Side-chain substitutions in a nanobody directed at a bacterial four helix bundle protein

The nanobody covered a largely nonpolar surface of a bacterial four helix bundle protein, made up of helix faces and their neighboring loops. All structures and binding effects reported here are predictions from modeling, not measurements.

Target sequence: MLSSFKDLVVWQKSMDLAVQIYSLCKKLPIDEQFGISTQMKRSVVSISSNIAEGFKRGGPKEFRQFLIIAQGSAAELESQILLCQRIFQIEI

Starting nanobody sequence: EVQLQASGGGLVQAGGSLRLSCAASGSTFDLIVTAWYRQSPGKERELVAKSGLGDTKYADSVKGRFTISNDAAKNTVDLQMNSLKPEDTAVYYCNALVLIIGPIGFRLESVWGQGTQVTVSS

Modelled complex:
């Protein structure tokens, strides 16, 4: 039985993504630590946080609402990664 | 895409027990809410048991006799039916609210299994 958001595959994958983003941010120039690095970290943390909060709130409609927010953060992160690739010519 | 397969139906004498099982398979997914419904001839489909998101509900007619449970490792949801009555005769359907995890995101989808016949004789 799923009794915690920690048992959700979607949450586990979002945590793995967060680790990857933090690793990517270490490769960026130091002057971006308060720029795009901060924004990407906020976006990726928001994904896992909203999954966890939606699950904890305990209803299908509320879970769906938080998942919509999480998907929005994922789209934001994707845009930030693409910008990062163009600016810094990083292959991901 | 996720598919549900119900099994375990059959013929049983009144007072007997039967265990229905519903197995989920397919793409990467989470089972968020799981349920069993039943439909007798000439009647509307009715909720029997529902579990998920911290809540478990039973129809009044089955409370104390039926138990819904799930096994996340096997992606199954079971309905243990004890003290069966002729009135429990119906086609039983499993249903789940599934979070499907795809390459471009994730979505919630309600998925139904095929029915399995339960017949309780006097």
């Amino acid at each position: 039985m799923l009794s915690s958001f920690k048992d959700l595959v979607v949450w586990q994958k979002s945590m793995d993504l967060a680790v990857q983003i933090y690793s990517l941010c270490k490769k960026l120039p130091i002057d971006e630590q308060f720029g795009i690095s901060t924004q990407m970290k906020r976006s990726v943390v928001s994904i896992s946080s909203n999954i966890a909060e939606g699950f904890k709130r305990g209803g299908p409609k509320e879970f769906r609402q938080f998942l919509i927010i999480a998907q929005g953060s994922a789209a934001e992160l994707e845009s930030q990664i693409l910008l990062c690739q163009r600016i810094f010519q990083i292959e991901i | 895409e996720v598919q549900l397969q119900a099994s375990g139906g059959g013929l049983v004498q009144a007072g007997g027990s039967l265990r229905l099982s519903c197995a989920a398979s397919g793409s990467t997914f989470d089972l968020i809410v799981t349920a069993w419904y039943r439909q007798s001839p000439g009647k509307e489909r009715e909720l029997v048991a529902k579990s998920g998101l911290g809540d478990t509900k039973y129809a009044d007619s089955v409370k104390g006799r039926f138990t819904i449970s799930n096994d996340a490792a096997k992606n199954t949801v079971d309905l243990q039916m004890n003290s069966l009555k002729p009135e429990d005769t119906a086609v039983y359907y499993c249903n789940a609210l599934v979070l499907i995890i795809g390459p471009i995101g994730f979505r919630l989808e309600s998925v139904w299994g095929q029915g399995t016949q339960v017949t309780v004789s006097s």

Residues were numbered sequentially along each chain, not by an antibody scheme. At the start, binder CDR1 reached target Leu8, Val9, Val10 and Phe63, while CDR2 lay against target Phe55 and the Gly58–Pro60 stretch. CDR3 extended from target Val9 and Val10 across Leu67 to Gln71. Each mutant was made from, and compared with, the best design so far, called the working design.

1. L53N + I101Q was predicted to diminish binding sharply. Binder Leu53 in CDR2 had rested on target Phe55, Gly58, Gly59 and Pro60, and binder Ile101 in CDR3 on target Val9 and Val10. With both replaced by polar amides, no reliable binding pose emerged. Lost nonpolar contact may have contributed, but neither substitution could be blamed individually.

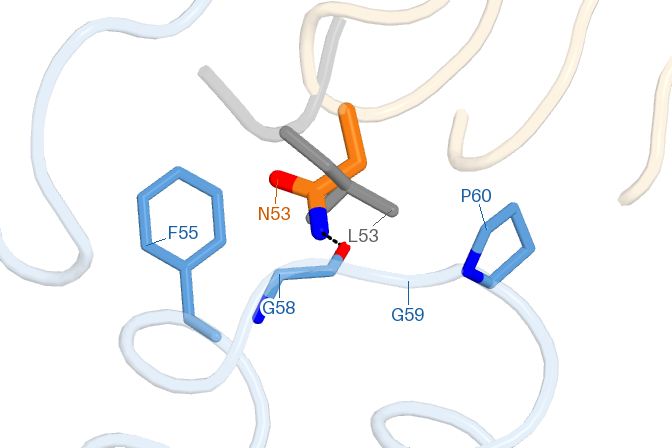
L53N beside target Phe55, Gly58, Gly59 and Pro60, with the old side chain gray, the new one orange and target residues blue. Only one of the repeated predictions is pictured each time, with dashes for its possible hydrogen bonds; the description keeps to bonds found in a majority of the models.

2. For D30Y + L53Y, a large loss of binding was predicted. Binder Asp30 in CDR1 had touched target Leu8 and Val9 and hydrogen-bonded to the backbone of Val9 and Val10. The mutant could not be placed with confidence. Tyrosine may have fitted poorly at that backbone site, at position 53, or at both.

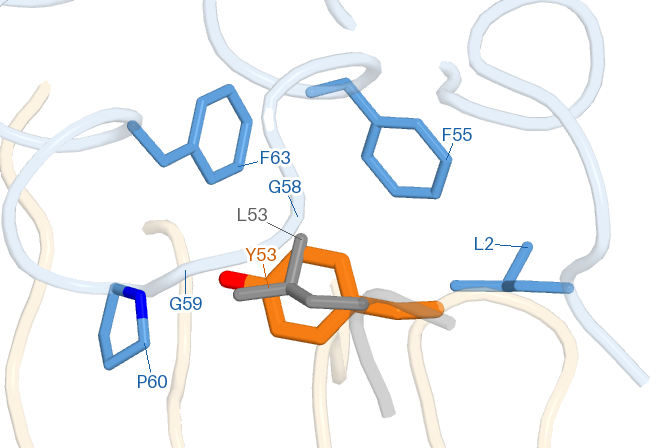
L53Y near target Phe55, Pro60 and Phe63.

3. L97K + R107D, both in CDR3, was predicted to boost binding greatly and became the working design. Binder residue 97 lost its contact with target Pro60, and Asp107 only grazed target Gln71, so direct contacts did not explain the gain. Elsewhere, binder Ile101 reached target Lys13 and binder Ile104 met target Leu17 and Ala74, while binder Leu53 and Leu108 shed some contacts. The pair may have acted by repositioning CDR3.

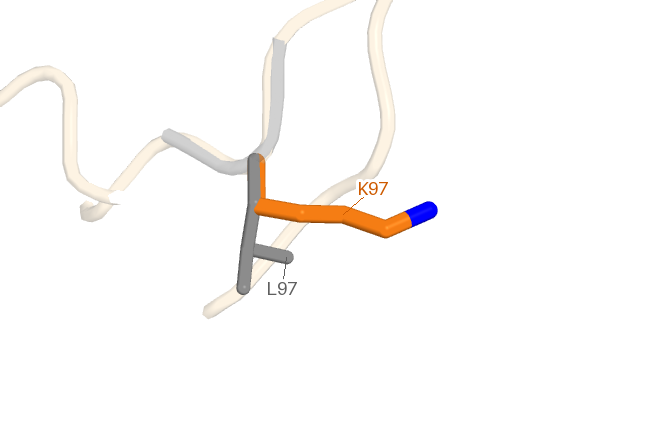
L97K, with the old binder laid onto the new pose and no target residue close enough to be drawn.

4. V33E in CDR1 boosted predicted binding and was carried forward. Neither valine nor glutamate held a steady target contact, and binder Leu53 lost target Pro60. The contacts left the gain unexplained, although attraction between the new carboxylate and nearby target Arg64 was plausible.

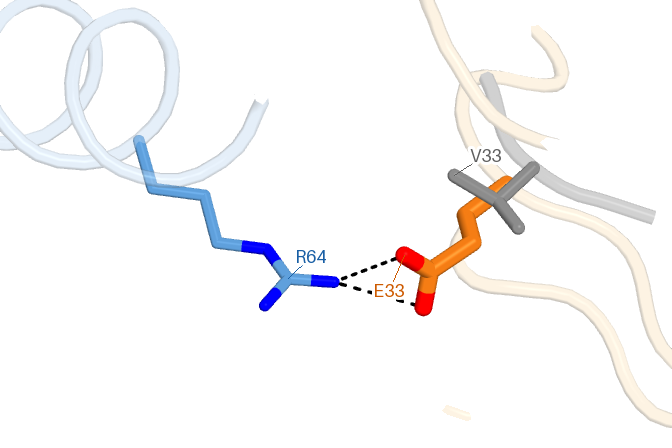
V33E with target Arg64.

5. F29H + L53N + G102R was predicted to boost binding, and all three substitutions were kept. In CDR2, binder residue 53 exchanged contact with target Phe55 and Phe63 for a backbone hydrogen bond and contact with target Gly58, whose lack of a side chain leaves it accessible to an amide. Binder His29 in CDR1 still only brushed target Val9, and binder Arg102 in CDR3 made no stable contact. Binder Glu33 and Asp55 gained target Pro60, and binder Phe106 gained target Ile51, though binder Ile104 left target Leu17. Credit could not be divided, but Asn53, also present in mutant 1, was tolerated in this setting.

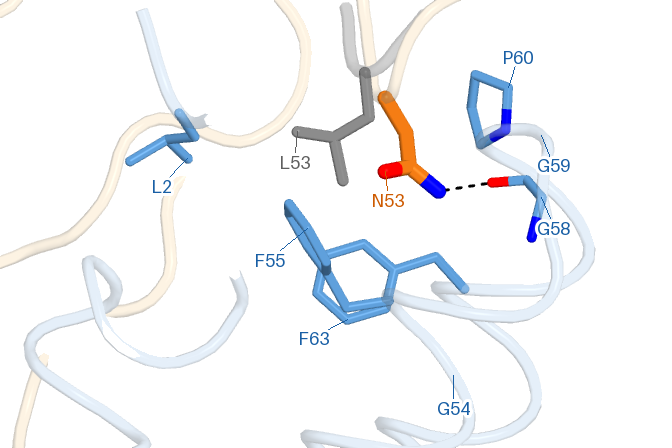
L53N beside target Phe55, Gly58 and Phe63.

6. D30I + G52W was expected to diminish binding severely. Binder Ile30 touched target Val9 and Val10 but could not make aspartate's backbone hydrogen bonds. In CDR2, binder Trp52 spread over target Gly59, Pro60 and Phe63, and neighboring contacts rearranged. The added nonpolar surface apparently did not offset the lost bonds or the disturbance.

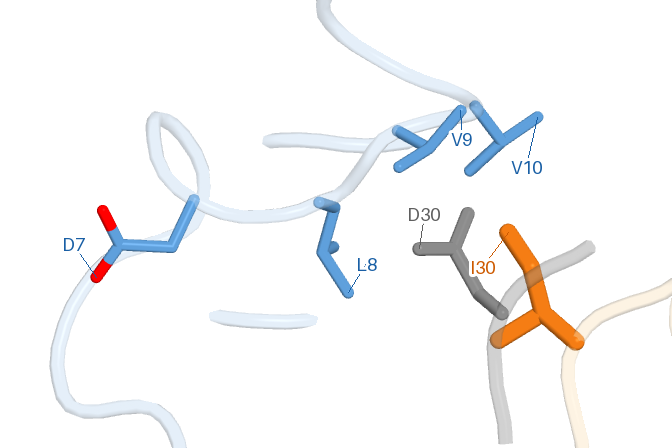
D30I against target Leu8, Val9 and Val10.

7. A steep fall in binding was predicted for E33N + I101S. Binder Glu33 had lain against target Pro60 and formed a salt bridge with target Arg64, whereas neutral Asn33 scarcely reached the proline. Binder Ser101 kept target Lys13 but lost Val9 and Val10. Either the missing charge pair or the missing nonpolar contact could have mattered.

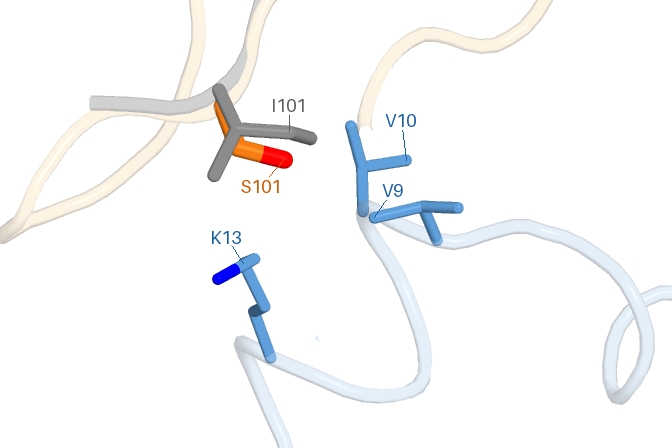
I101S with target Val9, Val10 and Lys13.

8. L99Y + L108T, both in CDR3, strongly diminished modeled binding. Binder Tyr99 retained leucine's contacts with target Val10 and Leu67 and added Phe63. Binder Thr108 traded contact with target Arg64 for a hydrogen bond to target Gln71, and binder Asp55 left target Pro60. These changes did not clearly account for so large a loss.

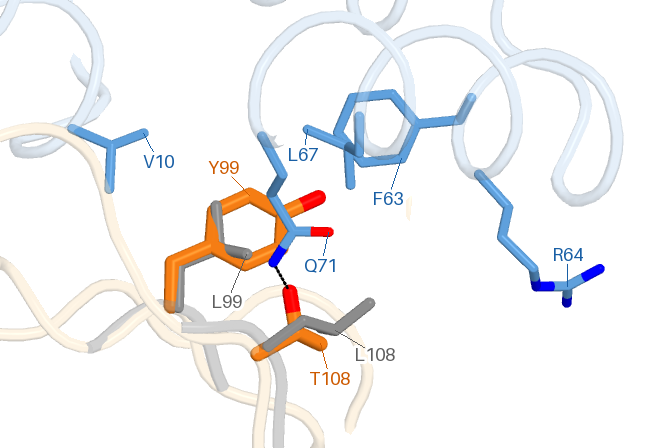
L99Y and L108T among target Val10, Phe63, Arg64, Leu67 and Gln71.

9. I32M + G105R was predicted to diminish binding markedly. Binder Ile32 in CDR1 had sat on target Phe63, and binder Gly105 in CDR3 had just touched target Ala74. No dependable pose was obtained. Methionine may have fitted the ring less well, or arginine may have crowded a spot suited to glycine.

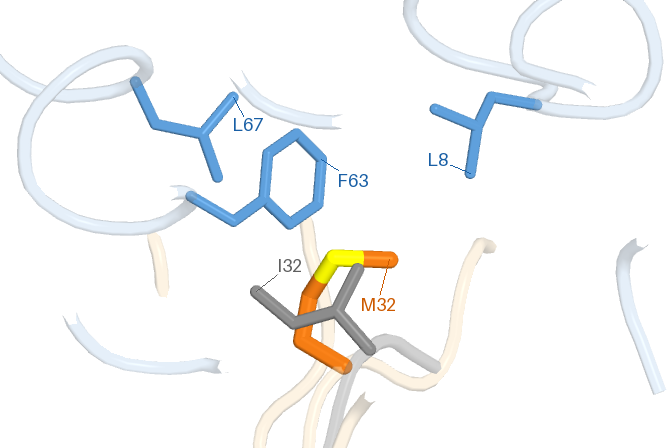
I32M near target Leu8, Phe63 and Leu67.

10. The reversion K97L left predicted binding essentially unchanged, and lysine was retained. Binder Leu97 touched target Arg64, whereas lysine had no steady partner. This indifference suggested that the gain in mutant 3 owed more to R107D, although the background had since changed.

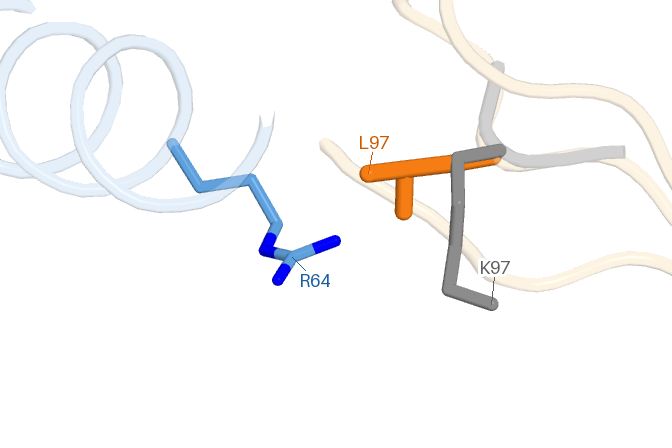
K97L beside target Arg64.

11. With D30G + P103I, predicted binding diminished drastically. Glycine removed the binder side chain that bonded to the backbone of target Val9 and Val10. Binder Pro103 had only skimmed target Leu17 but may have helped shape CDR3. The pose became uncertain, so new contacts could not be assigned.

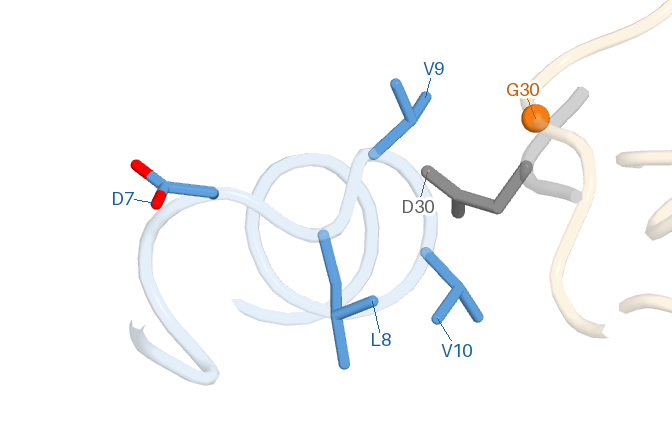
D30G next to target Leu8, Val9 and Val10.

12. D30V + I32T was predicted to diminish binding heavily. No convincing pose resulted. Valine could not accept the hydrogen bonds made by binder Asp30, and threonine offered target Phe63 less nonpolar surface than binder Ile32 had, so both CDR1 contacts may have suffered.

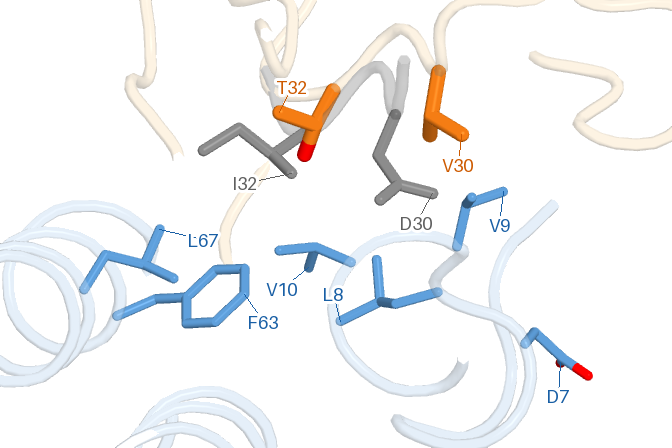
D30V and I32T near target Val9, Val10 and Phe63, with the mutant laid onto the earlier design's pose.

13. The double reversion N53L + D107R diminished computed binding. Binder Leu53 covered target Phe55, Pro60 and Phe63 but gave up the hydrogen bond to Gly58, and binder Glu33 and Asp55 lost target Pro60. Binder residue 107 grazed target Gln71 with either charge. The result supported keeping Asn53 and Asp107 together without distinguishing their roles.

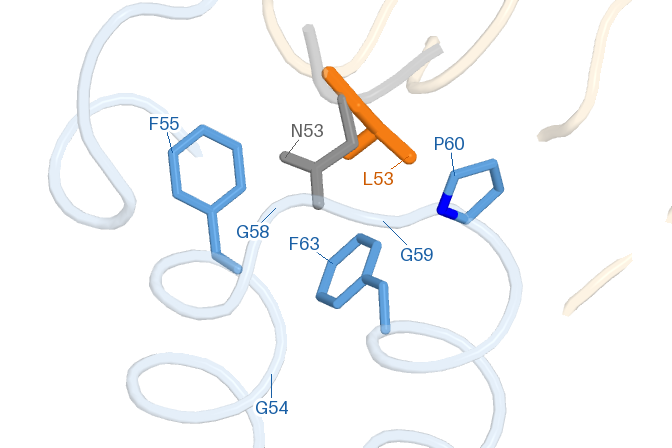
N53L with target Phe55, Gly58, Pro60 and Phe63.

14. Modeling of D30Y + I104T predicted much weaker binding. Besides removing the binder's Asp30 carboxylate, this mutant shortened binder Ile104, which had nestled against target Ala74, Leu77, Glu78 and Ile81. Threonine probably suited that mostly nonpolar patch less well, but no pose was reliable enough to show it.

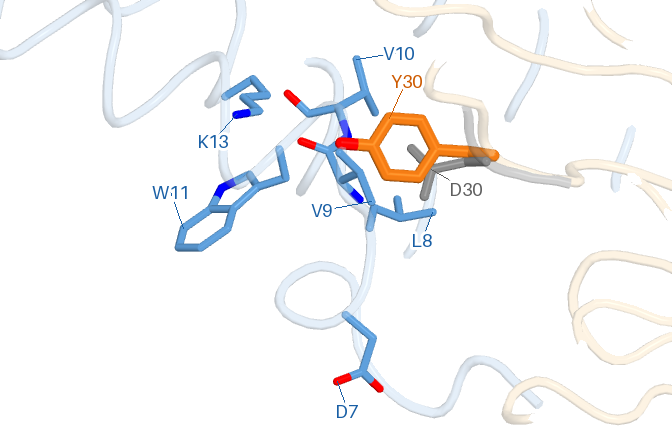
D30Y near target Leu8, Val9 and Val10, with the mutant laid onto the earlier design's pose.

15. I101D alone was predicted to diminish binding. Binder Asp101 still touched target Lys13 but left Val9 and Val10, and a new contact between binder Thr28 and target Val9 did not compensate. Together with the glutamine and serine mutants, this suggested that covering the valines mattered more than offering the lysine an opposite charge.

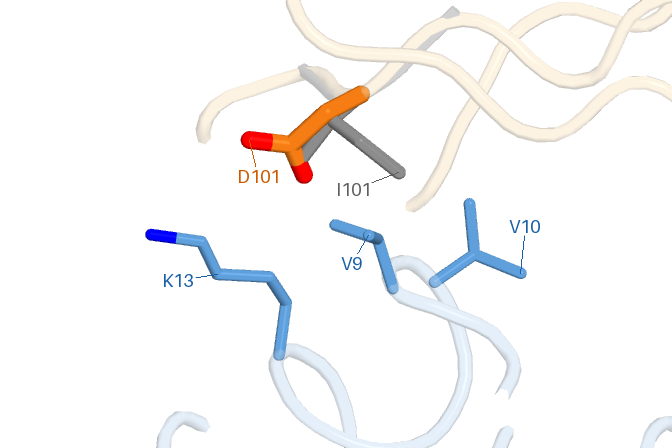
I101D with target Val9, Val10 and Lys13.

16. H29N + I104L + F106L brought a major predicted loss of binding. Binder Phe106 in CDR3 had spanned target Val10, Ile51, Leu67, Ala70 and Gln71, with its backbone hydrogen-bonded to Gln71, whereas binder His29 was peripheral. The mutant had no trustworthy pose. Leucine may have underfilled the aromatic site or mismatched the shape required at binder position 104.

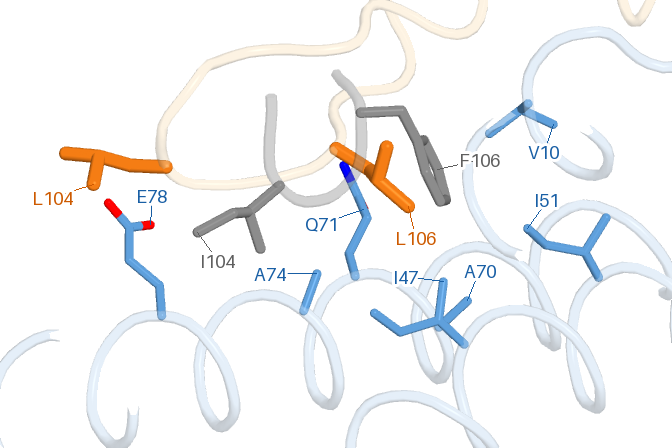
F106L and I104L near target Val10, Ile51, Gln71 and Ala74, with the mutant laid onto the earlier design's pose.

17. D30E + L99I + P103Y was predicted to diminish binding substantially. Binder Glu30 preserved aspartate's contacts and hydrogen bonds, binder Ile99 still met target Val10 and Leu67, and binder Tyr103 gained a hydrogen bond to target Gln20. Binder Ile104 lost target Leu77, while binder Asn53 and Leu108 gained contacts. The contacts did not explain the decline, which may have reflected altered loop geometry.

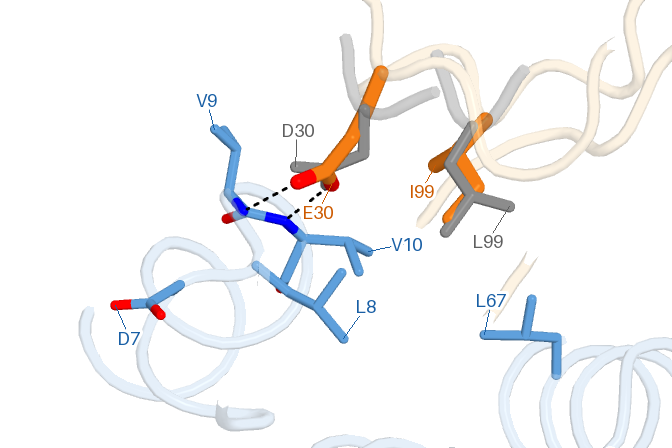
D30E and L99I with target Leu8, Val9, Val10 and Leu67.

The best design overall was mutant 5, carrying F29H + V33E + L53N + L97K + G102R + R107D. Its interface was modeled with confidence, and it was predicted to bind far better than the starting nanobody.

Final nanobody sequence: EVQLQASGGGLVQAGGSLRLSCAASGSTHDLIETAWYRQSPGKERELVAKSGNGDTKYADSVKGRFTISNDAAKNTVDLQMNSLKPEDTAVYYCNAKVLIIRPIGFDLESVWGQGTQVTVSS

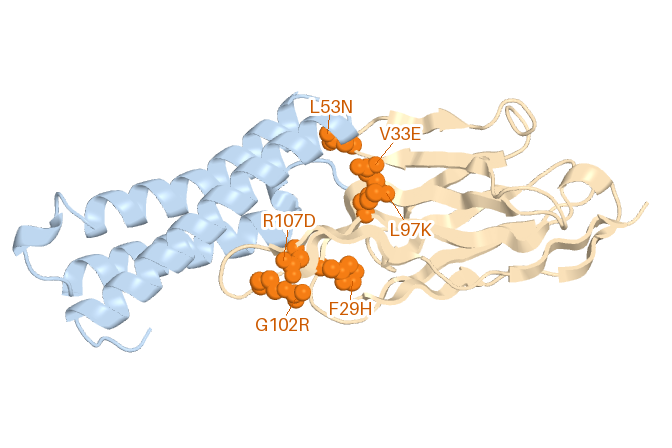
The whole final complex, with the target pale blue, the binder pale orange and side chains that differ from the start as orange spheres.

The predictions favored a closely fitted nonpolar core. Binder Ile32 lay on target Phe63, Leu99 on Val10 and Leu67, Ile101 on Val9 and Val10, Ile104 on the patch from Ala74 to Ile81, and aromatic Phe106 between Val10, Ile51 and Gln71. Around this core they favored specific polar partners: binder Asp30 for the target's Val9–Val10 backbone, Glu33 for Arg64, and Asn53 for the Gly58 backbone. Aspartate also appeared preferable to arginine at binder position 107, while position 97 accepted lysine or leucine.

The predictions argued against polar residues at binder position 101 and against replacing Asp30. Mutants with added bulk at binder positions 52, 99 or 105, or without Pro103, also fared poorly. Only positions 33, 97 and 101 were tested singly, so the other preferences remained inferences from combined substitutions.